Substitutions in a minibinder against a DUF1697 domain-containing protein

The target is a DUF1697 domain-containing protein, possibly a single domain of it. Its site spans strands, loops and short helical stretches, and mixes exposed hydrophobic side chains with basic and polar ones.

Target sequence: MITYIALLRGINVSGKNKIVMADLKQMLLQLGFSNITTYIQSGNIVFSSKEVDAIVLSEKIHKQILNTFKLDVPVLVLASSTLQTIFNNHPYAEEDEKQIYFVLLKSTPSAALVAELNKGTYATEKFVVTNNCVYLLCLNGFGKAKCNNNFFERKLGVQATTRNYKTMAKLVEISKNTEA

Starting binder, 73 residues: QPGFDYEGASPELNRRVSAALQRVAAAPKEERGRLAERYLEQVEREAARTLTPRQLFDFEELLAFVLEELVYE

A model of the two together, with the target as the first chain:
Amino acid sequence: MITYIALLRGINVSGKNKIVMADLKQMLLQLGFSNITTYIQSGNIVFSSKEVDAIVLSEKIHKQILNTFKLDVPVLVLASSTLQTIFNNHPYAEEDEKQIYFVLLKSTPSAALVAELNKGTYATEKFVVTNNCVYLLCLNGFGKAKCNNNFFERKLGVQATTRNYKTMAKLVEISKNTEA
Amino acid sequence: QPGFDYEGASPELNRRVSAALQRVAAAPKEERGRLAERYLEQVEREAARTLTPRQLFDFEELLAFVLEELVYE
Repeated sequence: MITYIALLRGINVSGKNKIVMADLKQMLLQLGFSNITTYIQSGNIVFSSKEVDAIVLSEKIHKQILNTFKLDVPVLVLASSTLQTIFNNHPYAEEDEKQIYFVLLKSTPSAALVAELNKGTYATEKFVVTNNCVYLLCLNGFGKAKCNNNFFERKLGVQATTRNYKTMAKLVEISKNTEA
Repeated sequence: QPGFDYEGASPELNRRVSAALQRVAAAPKEERGRLAERYLEQVEREAARTLTPRQLFDFEELLAFVLEELVYE
């Protein structure tokens, strides 16, 4: 049994794309997942599975959400060990936690695209690109950032899902409790 | 101090969204979810009327992210 995190994009947005968390949990139980915990309404899910391939899991969940809720929802899945490593390795320990964001990458971007992205500079955002995450500092908050989720998807040519520091910390906590 | 600046939206739309978010942030935390729906209704309707479908998706996703921080933080 491996502990995973699934991250959904664009659900429960101002009364749109509504998914009731109890219905989502029931759907995941019917897929054969166990130890299911959701955190807030934005689609943060901790669960256990024997499946070793996170991409297979992301495709399974995406398809079942489409079939069950009729919503085309992007899904990113990562092992709890990967989430914990990403969280613990962020380079902004001296910064305000409220300014720290994690752009989680569904696949590894090409070195050429990373090199091109790193040529740019931005007055109110700083970032560090790794194989599976862009660590992002937004000095004026995420709502005003030019370097947002869509920016990194476009520049790096990979799908991505962004979460703030508080959500990442809570998901790490929940995943550790699930494994205990 | 919430702010909102989506590149695809007009400066006026961005200012109105930012103002609505500031009203939500000024409310007691337990009321913010309810008030967000009310205060953002008109600017979301304007976004739906004036943005392309791709722009609207990006606008709504950014807005949801900011609201999540205000309502559930």

The binder engages mainly through helix 3, which runs past target R9, I40, Y101, F142 and N164. All structures and outcomes here are computed predictions, untested by experiment. Substitutions are always on the binder, and each candidate is built on and compared with the running best, initially the starting design.

The first candidate is E61T+E69V. Binder E61 forms a salt bridge with target R9, and E69 hydrogen-bonds to target Y101 and N164. The pair is predicted to be very harmful to binding. No reliable bound arrangement emerges, plausibly because short, uncharged side chains cannot replace either carboxylate.

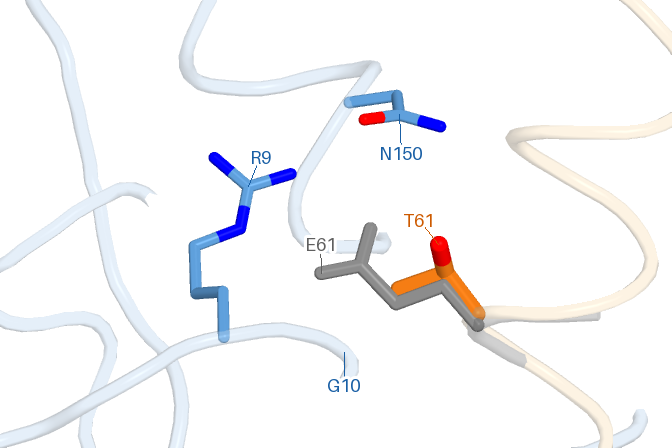
E61T overlaid on the earlier design's pose near target R9, G10 and N150, with the old side chain gray, the new one orange and target residues blue. Throughout, dashed lines are the polar contacts of just the one model drawn; the text follows the consensus of the predictions, so the two can differ.

G3P+E69I alters a glycine that grazes target G143 and K144, along with the glutamate bonded to target Y101 and N164. The modelled binder appears to bind far less tightly. P3 remains peripheral, while I69 only brushes those polar partners, so the missing hydrogen bonds are the likelier cause.

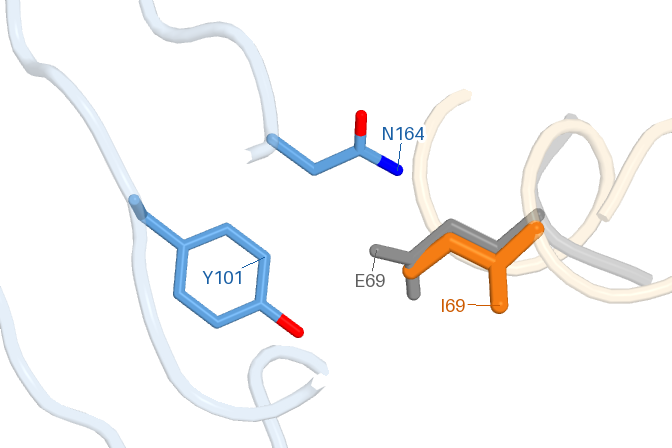
E69I near target Y101 and N164.

In F65W+L67F, binder F65 rests against target Y101, F142, T162 and R163, and L67 skims target S14. The pair hurts predicted binding. W65 loses target Y101 and F67 makes no lasting contact. The indole may be too large here, though its effect is not isolated.

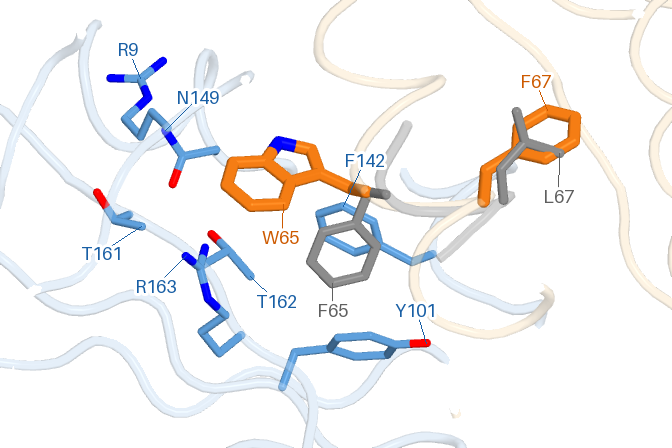
F65W+L67F with target Y101, F142, T162 and R163.

E73Q changes the terminal residue, which lies against target K166 and bonds to it through the backbone. In its presence, predicted binding appears enhanced. Q73 keeps those contacts and adds hydrogen bonds to target Y39, N164 and T167, probably because an amide can donate as well as accept. This becomes the running best.

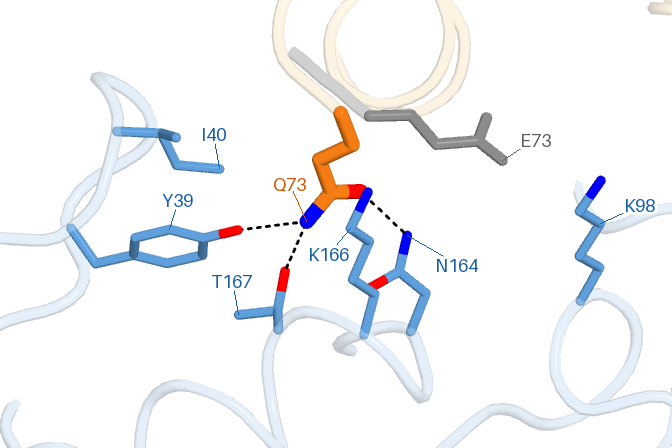
E73Q with target Y39, N164, K166 and T167.

F57E+L62K replaces a phenylalanine that just reaches target R9 and a leucine lying against target F142 and G143. Computed binding is up relative to the running best. E57 has no persistent contact, whereas K62 retains the packing and hydrogen-bonds to the target backbone at G143 and A145. Lysine's long stem and polar tip may suit this spot, although either change could contribute. Both are carried forward.

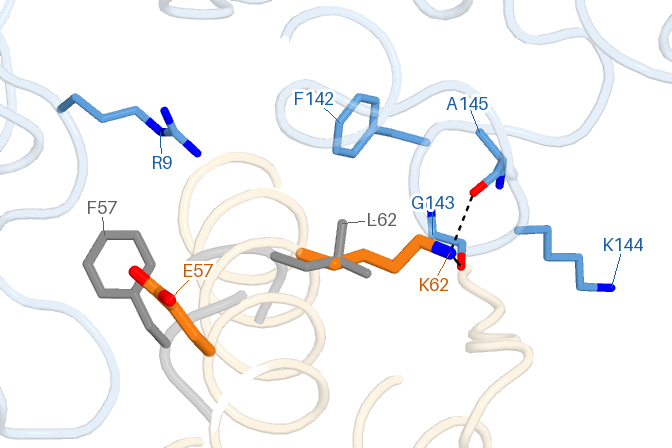
F57E+L62K with target R9, F142, G143 and A145.

E60M+Q73E removes a glutamate that contacts target S14 and pairs with target K16, and reverses the glutamine bonded to target Y39, N164 and T167. Predicted binding is enhanced in this mutant. M60 only grazes target V13, and E73 target K166. Elsewhere, binder E37 gains a salt bridge with target K18 and binder V66 meets target F142. The substituted residues' own contacts do not explain the gain. This is the new running best.

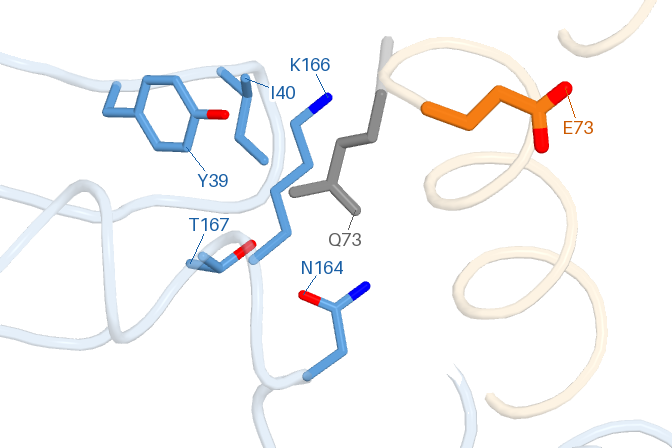
Q73E with target Y39, N164, K166 and T167.

In M60F+E68F, binder M60 lightly contacts target V13, while E68 lies against target I40 and hydrogen-bonds to target S42. The pair is predicted to be harmful. F60 finds no stable partner, and F68 covers target I40, Q41 and S42 without hydrogen bonding. The bridge to target K18 also disappears, suggesting that added hydrophobic surface does not repay the polar losses.

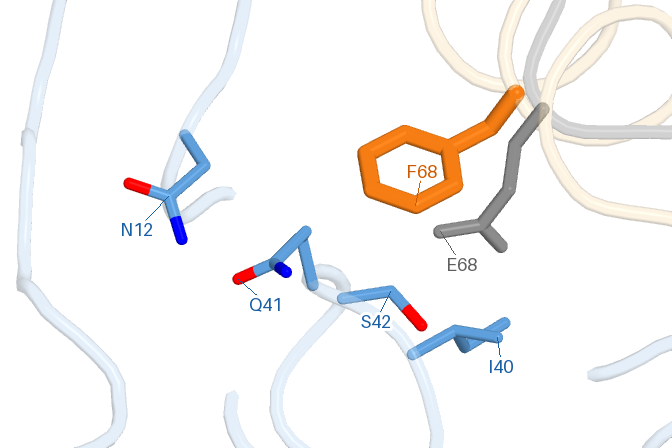
E68F with target I40, Q41 and S42.

F4D+E69K changes a phenylalanine resting on target G143 and the glutamate bonded to target Y101 and N164. The binder is expected to bind much less tightly. It settles in a different position, with D4 and K69 making only glancing contacts and binder D5 losing its backbone bond to target G143. A lysine near target K98 may add repulsion to the loss of hydrogen bonds.

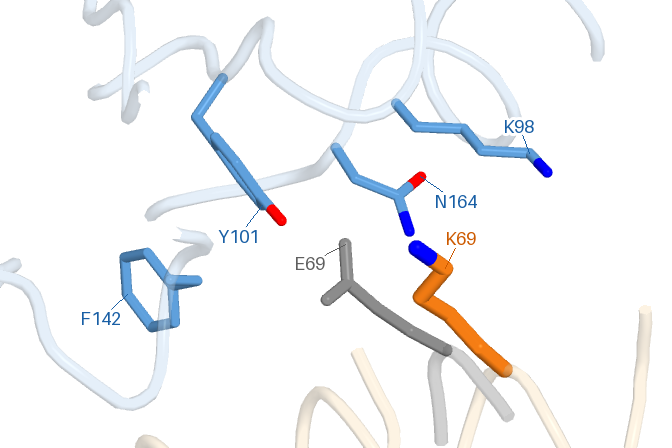
E69K with target K98, Y101 and N164.

E44I+D58W replaces a glutamate at the fringe of target S14 and an aspartate hydrogen-bonded to target N148 and N150. It hurts modelled binding severely. I44 stays marginal, and W58 leans on target N150 without either bond. These asparagines probably favor a small acceptor over a bulky ring.

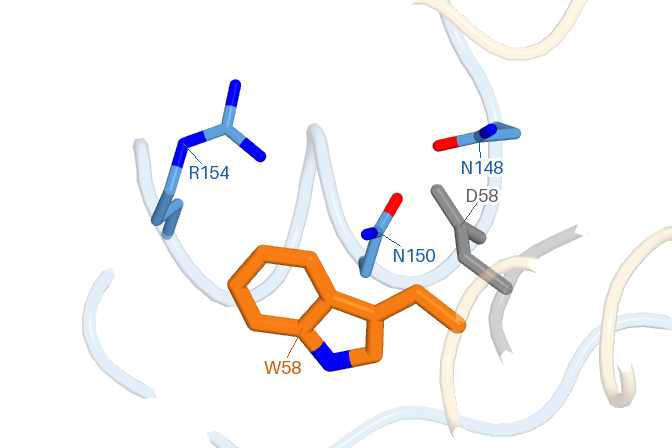
D58W with target N148, N150 and R154.

M60E+K62L restores starting residues in place of the methionine near target V13 and the lysine bonded to the target backbone at G143 and A145. Predicted binding appears greatly diminished. E60 regains its bridge to target K16, but L62 offers only packing, and binder D58 loses its bond to target N148. At least one of M60 and K62 therefore seems to matter.

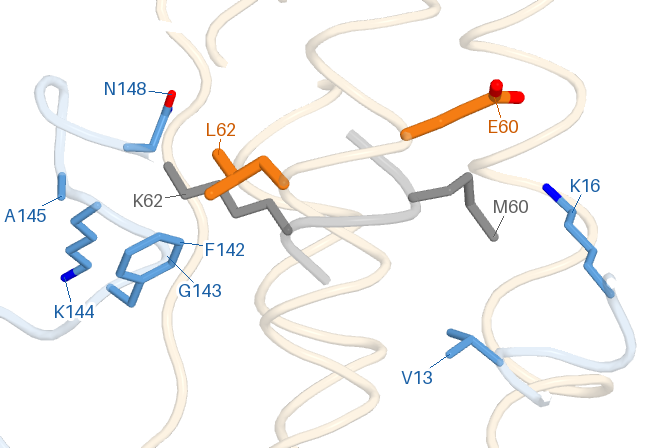
M60E+K62L with target V13, K16, F142, G143 and A145.

K62Q alone alters the lysine that lies along target F142 and G143 and bonds to the neighboring backbone. Computed binding is roughly flat, and K62 stays. Q62 still contacts target F142 and hydrogen-bonds to target N148 and the backbone of F142 and A145, so a positive charge seems unnecessary.

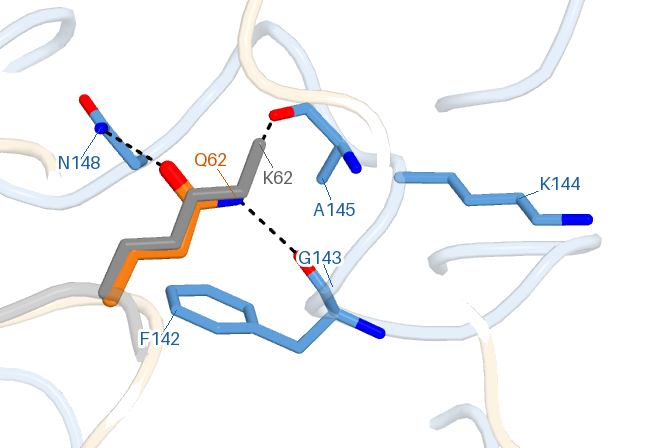
K62Q with target F142, A145 and N148.

In E44K+Y72F, binder E44 skims target S14, while Y72 lies against target I40 and forms a backbone bond with target K166. Predicted binding is about preserved, and neither change is kept. K44 has no regular partner, and F72 retains the tyrosine's contacts while adding target Q41. The hydroxyl appears dispensable.

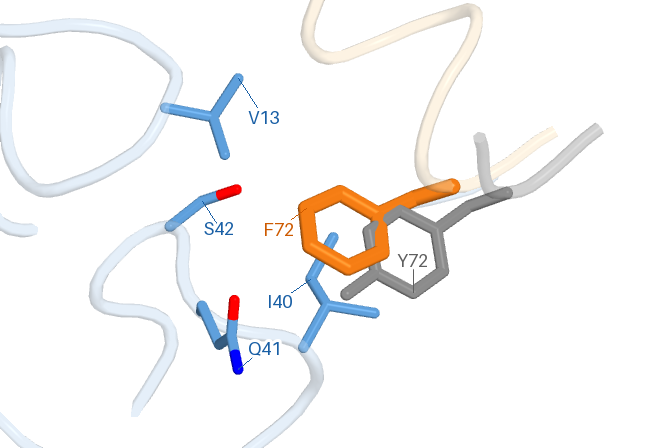
Y72F with target I40, Q41 and S42.

E61S+F65W changes the glutamate paired with target R9 and the ring nestled among target Y101, F142 and T162 to N164. The predicted effect is very harmful. S61 bonds to target N150 instead, and W65 leaves target Y101 for R9, N149 and T161. Binder D58 also loses contacts, so a broken salt bridge and an oversized ring may together unsettle the helix.

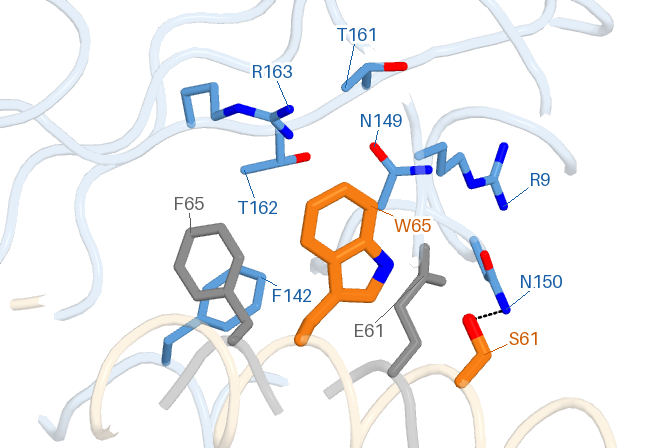
E61S+F65W with target R9, F142, N149, N150 and T161.

E7S+K62M replaces a glutamate just within reach of target K146 and the lysine bonded to the target backbone at G143 and A145. The modelled binder appears to bind about as tightly, and the running best stands. S7 makes no lasting contact. M62 lies against target F142 and G143 without hydrogen bonds, suggesting that a flexible, unbranched shape matters more than a polar tip.

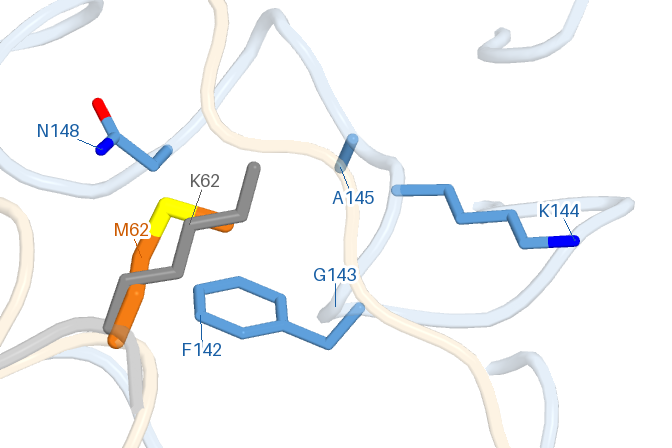
K62M with target F142, G143 and A145.

D5H alters a loop residue that touches target K144 and bonds backbone to backbone with target G143. It neither helps nor hurts predicted binding appreciably and is not retained. H5 keeps the backbone bond, which presumably depends little on the side chain.

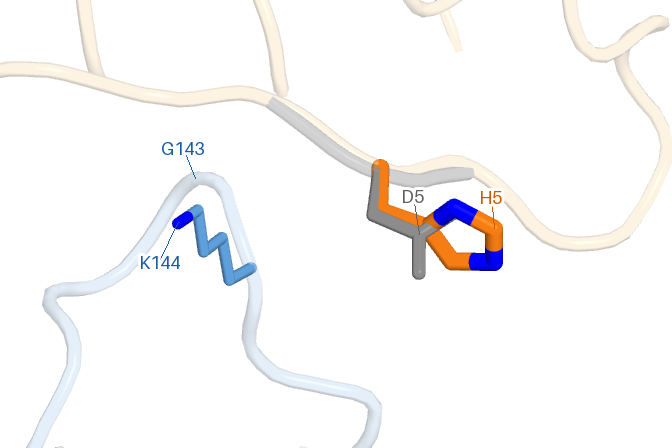
D5H with target G143 and K144.

D58F+K62Y replaces the aspartate bonded to target N148 and N150 and the lysine beside target F142 and G143. Computed binding appears sharply diminished. Both rings contact target F142, but the binder repositions, losing the bridge from its E61 to target R9 and the bond from its D5 to target G143. Added bulk may displace the helix.

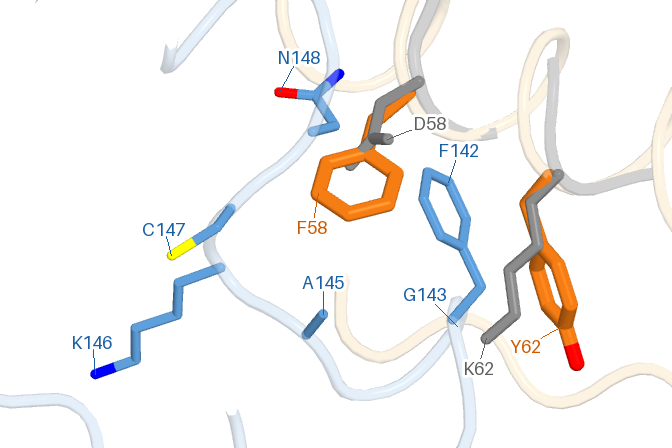
D58F+K62Y with target F142, G143, A145 and N148, the old binder overlaid on the new pose.

F65H changes the ring that contacts target Y101, F142 and T162 to N164. Predicted binding is about level with the running best, which stays. H65 retains only target F142, and binder E69 loses its bond to target N164, while binder E44 gains contacts with target S14 and G15. The contacts do not clearly explain this tolerance, but a compact ring may suffice.

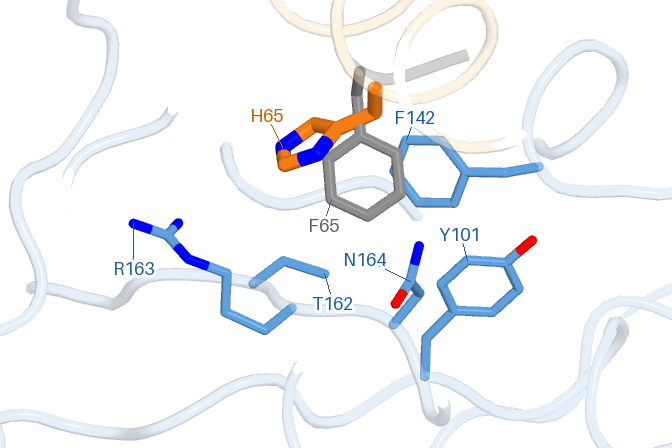
F65H with target Y101, F142, T162, R163 and N164.

The best design overall comes from the sixth candidate and differs from the start by F57E+E60M+L62K. It is predicted to bind far better than the starting design, with a confidently modelled interface.

Final binder: QPGFDYEGASPELNRRVSAALQRVAAAPKEERGRLAERYLEQVEREAARTLTPRQLEDFMEKLAFVLEELVYE

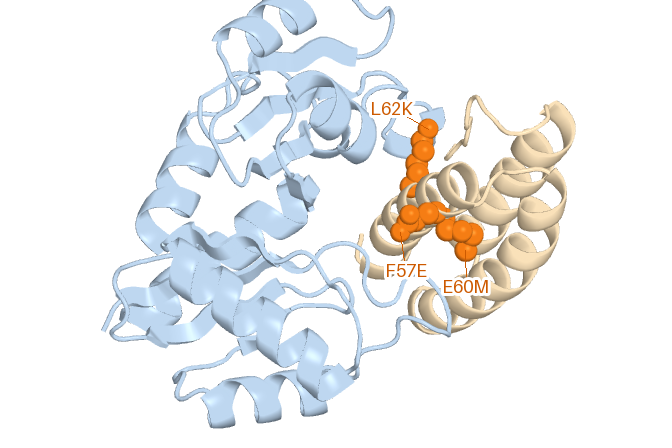
The final complex, with the target pale blue, the binder pale orange and side chains differing from the start as orange spheres.

For this target, the predictions favor a helix with well-placed carboxylates: binder D58 at target N148 and N150, E61 at target R9, E68 at target S42, and E69 at target Y101 and N164. Every candidate replacing one of these fares worse, though always alongside another substitution. Next to target F142, they favor a compact ring at binder position 65 (F or H) and a flexible, unbranched residue at 62 (K, Q or M). Binder position 72 accepts Y or F against target I40, and position 5 supplies a backbone bond to target G143. Methionine at 60 accompanies the best result without a clear contact to account for it, while 7 and 44 appear permissive. The changes to avoid, on these predictions, are tryptophan at 65, aromatic bulk at 58, 62 or 68, short neutral residues at 61, and hydrophobic or basic residues at 69.